The target is a flagellar protein from Halolactibacillus.

Target sequence: MGIDINPLPKQAMLPSTRQIKEPLKPSQTFQSVLQQKKSVLTLTKHAQERMVERNIVLNQEKWQSIATQVEKAKQKGITDSLVLTNEAALVVSAKNQTVITMMDRQEASEKIFTNINGTIIID

Starting nanobody, numbered sequentially: QVQLQESGGGLVQAGGSLRLSCTASGRTDSIAVMGWFRQAPGKEREFVATVMWFAGSTDYADSVKGRFTISRDNAKNTVYLQMNSLKPEDTAVYYCAASNTVILQNPGQADYWGQGTQVTVSS

Predicted starting complex, target first:
């Protein structure tokens, strides 16, 4: 455990971002380094198994959209979210930023989701 | 703790092919996505390709689409990058990367890095 974590280690992950007080906008390049925060969205083992079993394919762009919206939901105080995409329905703990389970859209049809306090739709 | 070890780099003529390998060891059960980044001298490390570890879906940088193919062998904890139709512009150190989250498109999103393997494409 080194004390020399200051000089820009990639694992230092950022911290809070914002607040760069420079009037000139260096913020695009500086912010892109700082704003390339590690995503925190993970999958439970169950969700991984369902994704494989159901041949659900979500590309990295879609995962990024999901992660962004789940973070917004968390900031609004949502704890449990349903995420609907064209490919799948995902049950996500927004509080823990974890995908709990997923199913293809046909399986999600007529399913009743309980204990959801937020819904995210991503086309 | 996860360690990533790349191999397969080297010198190749333009138009040639090379196959990189990266083997993960240690606590690999939490890895959700693996991929490749590269860094040419004087440039920032850039995304090349990723594969979702369990589902197998892939994503590629535009500059390598159609020429590079990423694949994985779950039994060997190994990902491969098949590089065809190589160009001098592909000359770089290639780094294997892995993430415990579902997203790996930028260097700051990686949880683990290999040491890199040099690829040099001569004219």
């Amino acid at each position: 455990m080194g004390i020399d974590i200051n000089p820009l280690p990639k694992q230092a992950m950022l911290p809070s971002t914002r607040q760069i007080k420079e009037p000139l906008k260096p913020s695009q390049t500086f912010q892109s380094v700082l704003q390339q925060k590690k995503s925190v969205l993970t999958l439970t083992k169950h969700a991984q198994e369902r994704m494989v079993e159901r041949n659900i394919v979500l590309n990295q762009e879609k995962w990024q959209s999901i992660a962004t919206q789940v973070e917004k939901a968390k900031q609004k105080g949502i704890t449990d979210s349903l995420v609907l995409t064209n490919e799948a329905a995902l049950v996500v703990s927004a509080k823990n930023q974890t995908v709990i389970t997923m199913m293809d859209r046909q399986e999600a049809s007529e399913k009743i989701f309980t204990n959801i306090n937020g819904t995210i739709i991503i086309d | 703790q996860v360690q990533l070890q790349e191999s397969g780099g080297g010198l190749v003529q333009a138009g040639g092919s090379l196959r990189l390998s990266c083997t993960a060891s240690g606590r690999t059960d939490s890895i959700a996505v693996m991929g490749w980044f590269r860094q040419a001298p004087g440039k920032e490390r850039e995304f090349v390709a990723t594969v979702m570890w369990f589902a197998g879906s892939t994503d590629y940088a535009d500059s390598v689409k159609g020429r590079f193919t990423i694949s994985r062998d779950n039994a060997k904890n190994t990902v491969y990058l098949q590089m065809n139709s190589l160009k001098p512009e592909d000359t770089a150190v290639y780094y294997c990367a892995a993430s415990n989250t579902v997203i790996l498109q930028n260097p700051g999103q990686a949880d683990y890095w290999g040491q890199g393997t040099q690829v040099t494409v001569s004219s």

All structures and binding effects here, however plausible, are computed rather than measured.

## Round 1

In the binder's CDR3 loop, Leu104's backbone hydrogen-bonds to target Gln60, and Asn106 touches target Gln36. What do Leu104Phe and Asn106His do?

Prediction: The modelled interface deteriorates, so the starting nanobody remains the working design. Both contacts persist, leaving the decline unexplained.

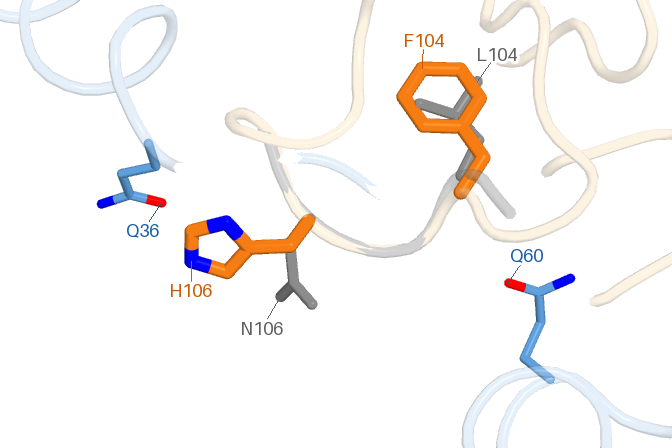
Leu104Phe and Asn106His near target Gln36 and Gln60, with old side chains gray, new ones orange and target residues blue. Here and below, any dashes link polar atoms that lie close in one sampled model; the description keeps to bonds found in a majority of the models.

## Round 2

CDR2's Asp59 touches target Gln60 and hydrogen-bonds to its backbone, while CDR3's Pro107 and Gly108 graze the target around Gln36. How do Asp59Ile, Pro107Asp and Gly108Lys fare?

Prediction: The modelled interface deteriorates sharply, and no reliable pose emerges. Replacing proline and glycine may reshape the loop, and isoleucine's side chain cannot hydrogen-bond.

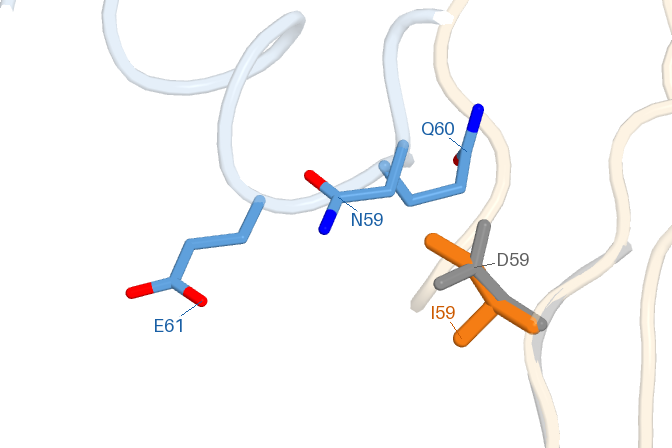
Asp59Ile, overlaid on the earlier pose, near target Gln60.

## Round 3

CDR3's Thr101 rests against target Ser39 and Val40. What follows from Thr101Asp?

Prediction: The modelled interface deteriorates. Aspartate meets target Val40 and Leu41, nonpolar neighbours that probably suit its charge poorly.

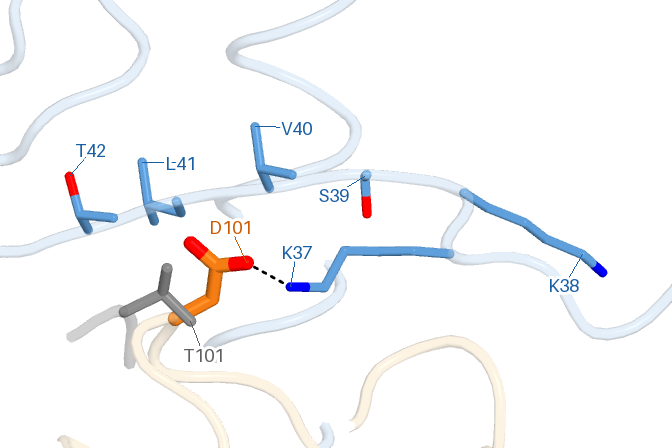
Thr101Asp beside target Ser39, Val40 and Leu41.

## Round 4

CDR1's Val33 only brushes target Gln60. Does Val33Ile matter?

Prediction: The modelled interface improves, and Val33Ile enters the working design. The larger isoleucine still only brushes Gln60, so contacts do not explain the gain.

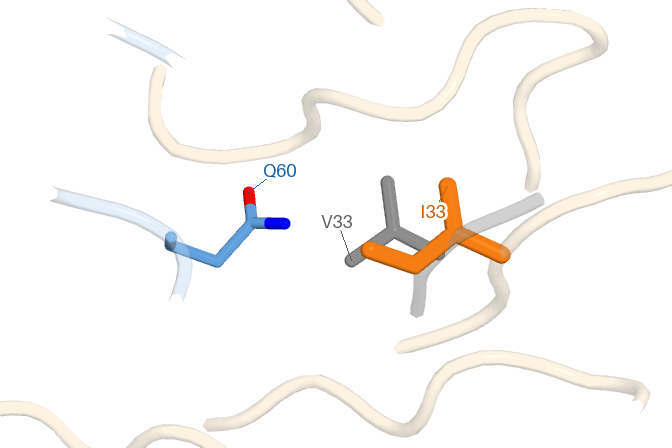
Val33Ile near target Gln60.

## Round 5

CDR1's Ala32 has no steady contact, binder Asp59 touches target Gln60, and CDR3's Asn100 grazes target Thr42. What about Ala32Ser, Asp59His and Asn100Thr?

Prediction: Together they make the modelled interface deteriorate. Serine skims target Gln48 and the other two keep their contacts, but binder Gln105 loses a hydrogen bond to target Gln60, a possible cause.

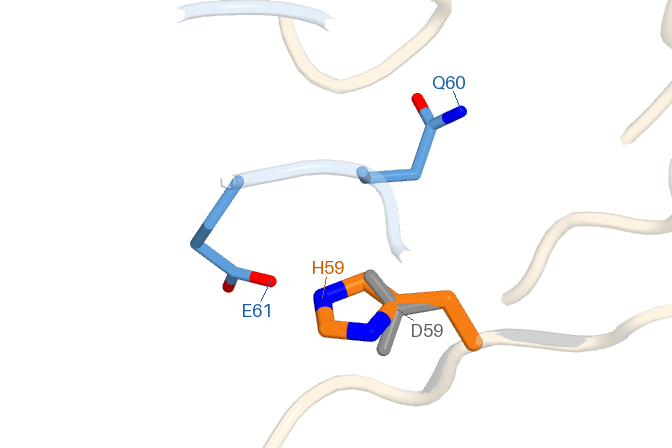
Asp59His near target Gln60 and Glu61.

## Round 6

CDR2's Ser57 grazes target Val57 and Leu58, and binder Thr101 touches target Val40 and Thr42. CDR3's Val102 nestles against target Leu41, Leu43 and Trp63, its backbone hydrogen-bonding to Leu41 and Gln60. What happens with Ser57Leu, Thr101Leu and Val102Ser?

Prediction: The modelled interface deteriorates greatly, with no dependable pose. Serine may be too small and polar for valine's hydrophobic site, though its effect is not isolated.

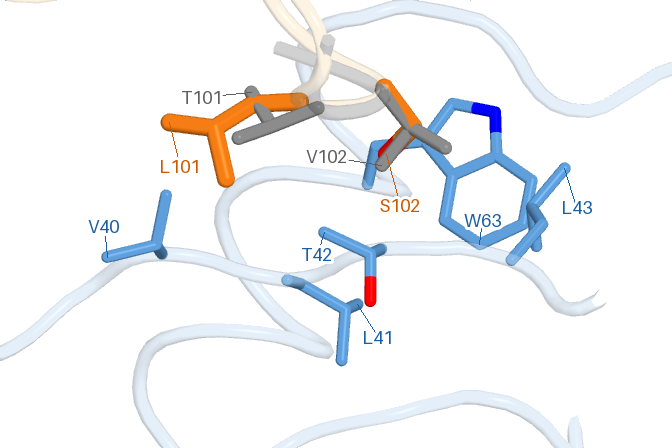
Thr101Leu and Val102Ser, overlaid on the earlier pose, near target Val40, Leu41 and Trp63.

## Round 7

Binder Leu104 bonds to target Gln60 through its backbone. How does Leu104Tyr fare alone?

Prediction: The modelled interface deteriorates steeply. That bond survives and binder Thr101 gains contact with target Leu41, but binder Gln105 loses its hydrogen bond to Gln60. Leucine's particular shape may support the loop.

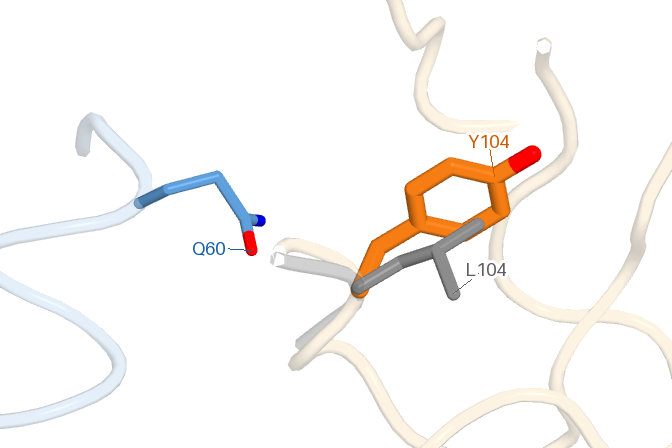
Leu104Tyr beside target Gln60.

## Round 8

CDR3's Ile103 lies against Trp63 and Gln64 in a target helix, while binder Pro107 has no steady partner. What do Ile103Leu and Pro107Ala bring?

Prediction: The modelled interface improves, and both mutations are kept. The pose shifts and leucine adds target Ser39, although binder Gln105 loses its hydrogen bond to target Gln60. Different branching or a freer backbone may seat the loop better.

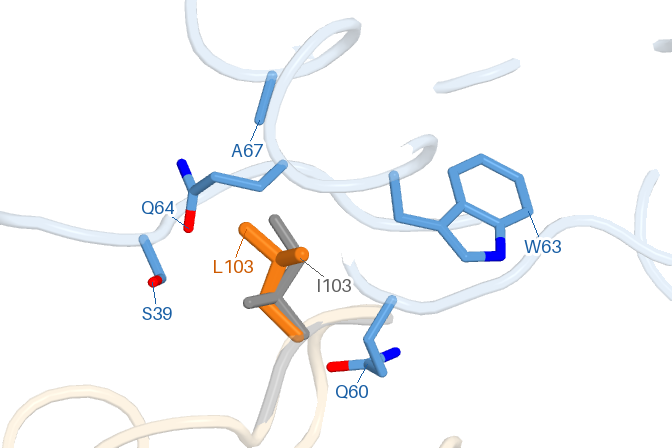
Ile103Leu among target Ser39, Trp63 and Gln64.

## Round 9

Binder Ser57 skims target Val57 and Leu58, binder Thr101 touches target Val40, and binder Gly108 grazes target Gln36. What comes of Ser57Val, Thr101Ser and Gly108Asn?

Prediction: The modelled interface improves, and all three join the working design. The new valine meets target Val57. Serine keeps target Val40 and hydrogen-bonds to the target backbone at Leu41, as asparagine does at Lys37. In the shifted pose, binder Leu103 adds target Val40, Leu41 and Ala67. Hydrogen bonds and nonpolar packing probably both contribute.

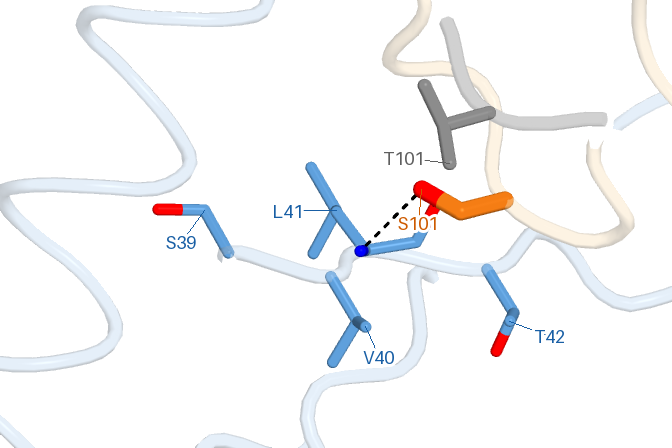
Thr101Ser beside target Val40 and Leu41.

## Round 10

CDR2's Ala55 touches target Met51, while binder Leu104 and Gln105 engage target Gln60. How do Ala55Glu, Leu104Met and Gln105Phe fare?

Prediction: The modelled interface deteriorates severely. Those contacts remain, and phenylalanine adds target Glu61 and Gln64. Among other rearrangements, target Gln60 gains a hydrogen bond from binder Thr50 but loses one with binder Val102's backbone, possibly a costly exchange.

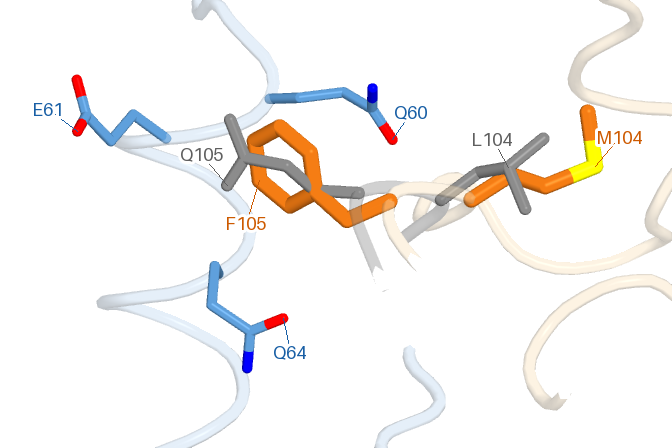
Leu104Met and Gln105Phe near target Gln60, Glu61 and Gln64.

## Round 11

Binder Leu104 has its backbone hydrogen bond to target Gln60. What does Leu104Pro do?

Prediction: The modelled interface deteriorates drastically, leaving no trustworthy pose. Proline lacks an amide hydrogen and constrains the backbone, which could break that bond or distort the loop.

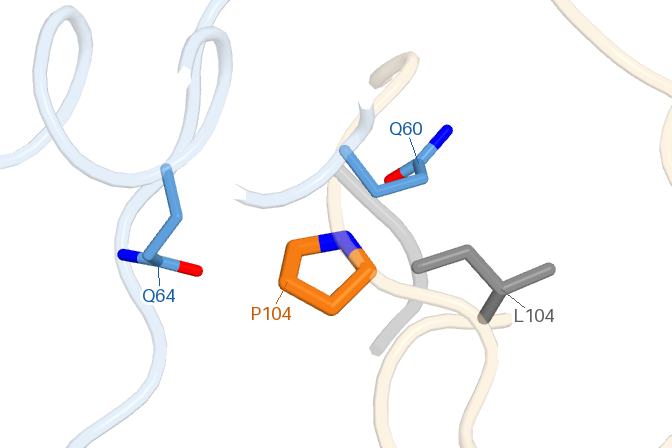
Leu104Pro near target Gln60 and Gln64.

## Round 12

Binder Asp59 contacts target Asn59 and Gln60. Binder Ser101 and Val102 both hydrogen-bond to target Leu41, with valine also filling its hydrophobic site. What about Asp59Ser, Ser101Pro and Val102Ser?

Prediction: The modelled interface deteriorates heavily, and the binder cannot be placed reliably. Losing the hydroxyl at 101 and the nonpolar side chain at 102 plausibly undermines the loop's grip.

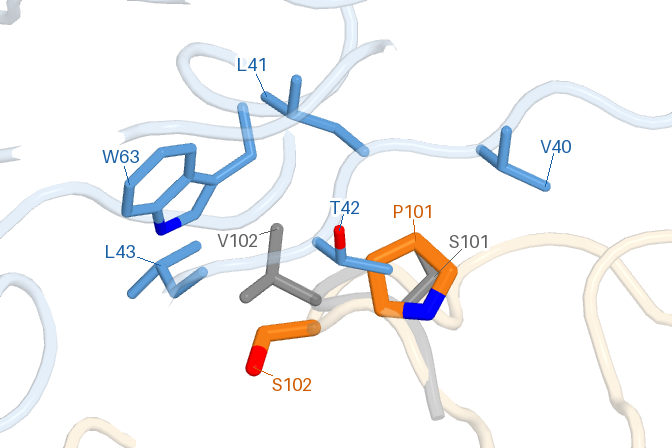
Ser101Pro and Val102Ser, overlaid on the earlier pose, near target Leu41, Leu43 and Trp63.

## Round 13

Binder Ala55 touches target Met51, and binder Val102 sits against target Leu41, Leu43 and Trp63. What do Ala55His and Val102Ile change?

Prediction: The modelled interface holds roughly steady, and neither is kept. Histidine adds target Val52 and a hydrogen bond to target Asn55, without evident net benefit. Isoleucine preserves valine's contacts, suggesting room for a similar hydrophobic residue.

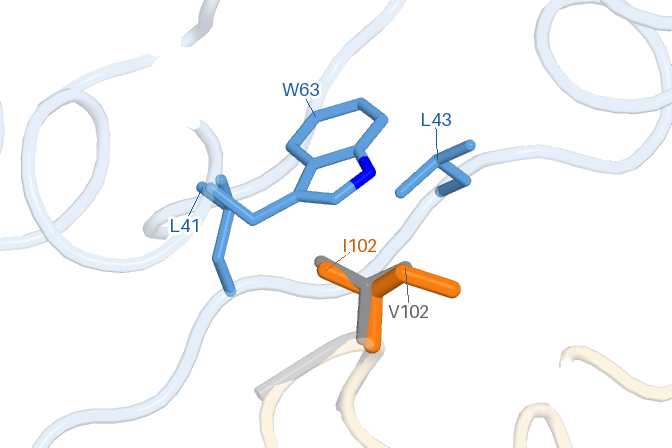
Val102Ile against target Leu41, Leu43 and Trp63.

## Round 14

Binder Asp59 touches target Asn59 and Gln60, binder Val102 occupies its hydrophobic site, and CDR3's Gln109 hydrogen-bonds to target Gln64. How do Asp59Gln, Val102Ile and Gln109Glu fare?

Prediction: The modelled interface deteriorates. Isoleucine keeps valine's contacts and glutamine retains target Gln60 but not Asn59, while glutamate merely grazes target Lys38 and Gln64. The lost hydrogen bond may matter, as may reduced packing by binder Ala55 and Leu103.

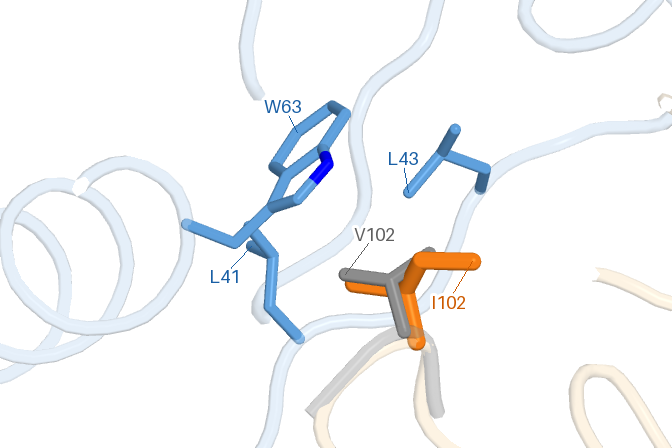
Val102Ile beside target Leu41, Leu43 and Trp63.

## Round 15

Binder Asp59 touches target Asn59 and Gln60, hydrogen-bonding to the latter's backbone. What if Asp59Asn removes its charge?

Prediction: The modelled interface is about as good, and the working design stays. In a shifted pose, asparagine only rests on target Gln60, and binder Leu103 loses target Leu41 and Ala67. Aspartate's charge and hydrogen bond appear dispensable.

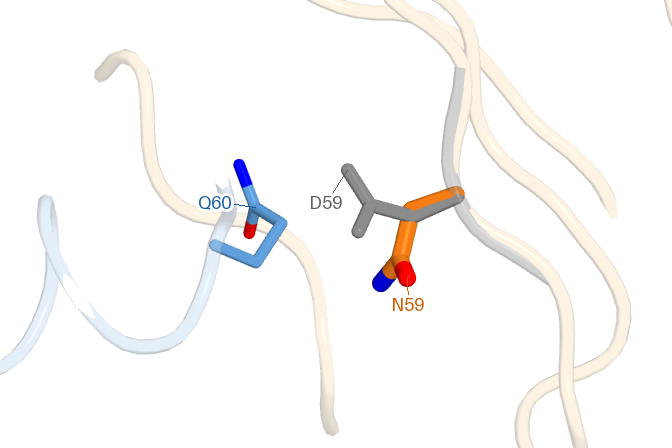
Asp59Asn beside target Gln60.

## Round 16

Binder Leu103 bridges the target's loop (Ser39, Val40, Leu41) and helix (Trp63, Gln64, Ala67). What does Leu103Val do?

Prediction: The modelled interface deteriorates. The pose shifts, valine misses target Val40, Leu41 and Ala67, and binder Ala55 leaves target Met51. Valine is probably too short to fill this space.

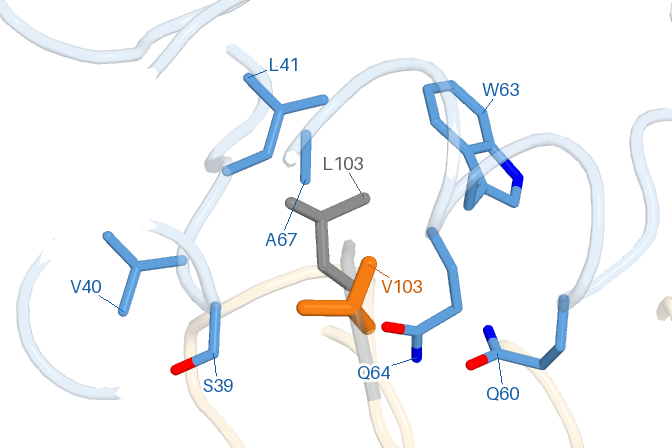
Leu103Val among target Val40, Leu41, Trp63 and Ala67.

## Round 17

Binder Asp59, Ser101 and Gln109 hydrogen-bond to target Gln60, Leu41 and Gln64, respectively. What follows from Asp59Glu, Ser101Gly and Gln109Lys?

Prediction: The modelled interface deteriorates sharply. Glutamate only grazes target Val52, glycine skims target Val57, and lysine finds no steady partner. Losing the bonds together may explain the shifted pose, in which binder Leu103 leaves the target loop.

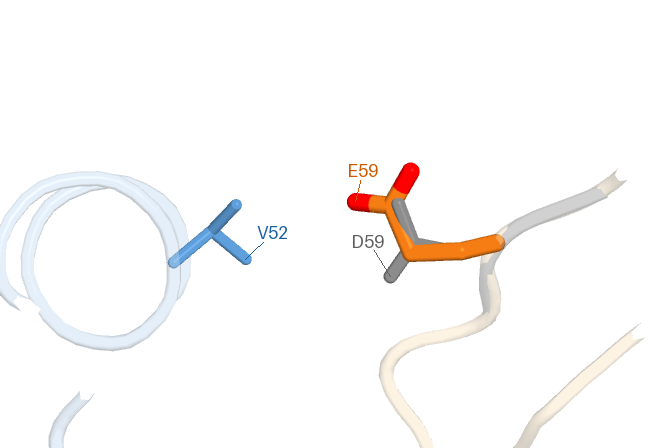
Asp59Glu near target Val52.

## Round 18

Binder Leu104 hydrogen-bonds to target Gln60, and binder Asn108 to the backbone of target Lys37. How do Leu104Ile and Asn108Leu fare?

Prediction: The modelled interface deteriorates greatly. Isoleucine keeps the backbone bond, but the new leucine merely rests on Lys37, and binder Asp59 and Leu103 lose some packing. The missing hydrogen bond, altered branching at 104, or both could be responsible.

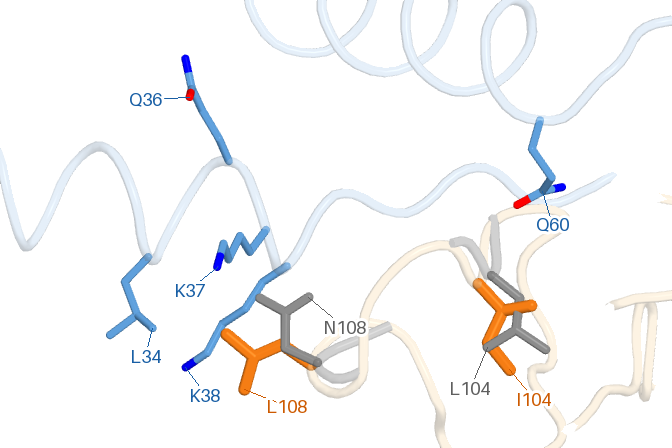
Leu104Ile and Asn108Leu near target Lys37 and Gln60.

## What the target wants

The best design comes from round 9 and carries Val33Ile, Ser57Val, Thr101Ser, Ile103Leu, Pro107Ala and Gly108Asn. Its modelled interface improves greatly on the start, with a confidently predicted pose.

Final sequence: QVQLQESGGGLVQAGGSLRLSCTASGRTDSIAIMGWFRQAPGKEREFVATVMWFAGVTDYADSVKGRFTISRDNAKNTVYLQMNSLKPEDTAVYYCAASNSVLLQNANQADYWGQGTQVTVSS

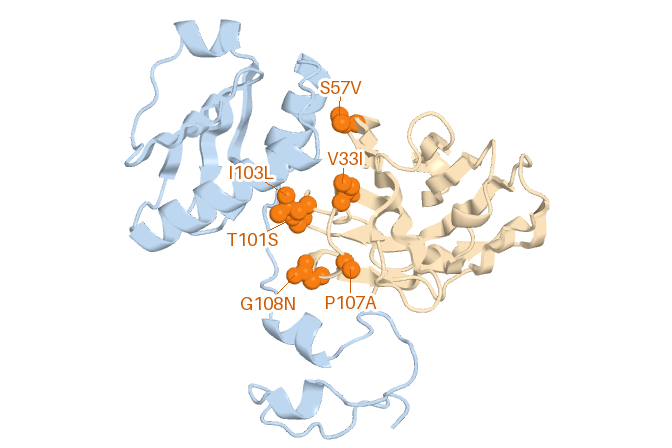
The final complex, with the target pale blue, the binder pale orange and mutated side chains as orange spheres.

The predictions favor a hydrophobic centre in the binder's CDR3: valine or isoleucine at 102 against target Leu41, Leu43 and Trp63, leucine at 103 spanning loop and helix, and leucine at 104, whose backbone holds target Gln60.

Around it, they favor neutral hydrogen-bonding side chains, with binder Ser101 and Asn108 reaching the target's backbone and binder Gln109 reaching target Gln64, although these were only tested alongside other mutations. Binder Ile33 helps, and binder Asp111 forms a salt bridge with target Lys38. CDR2 adds nonpolar contacts through Met52, Phe54, Ala55 and Val57, and accepts aspartate or asparagine at 59.

The predictions argue against aspartate at 101, shortening 103 or replacing leucine at 104, and, less certainly, against serine at 102 or a charge at 109.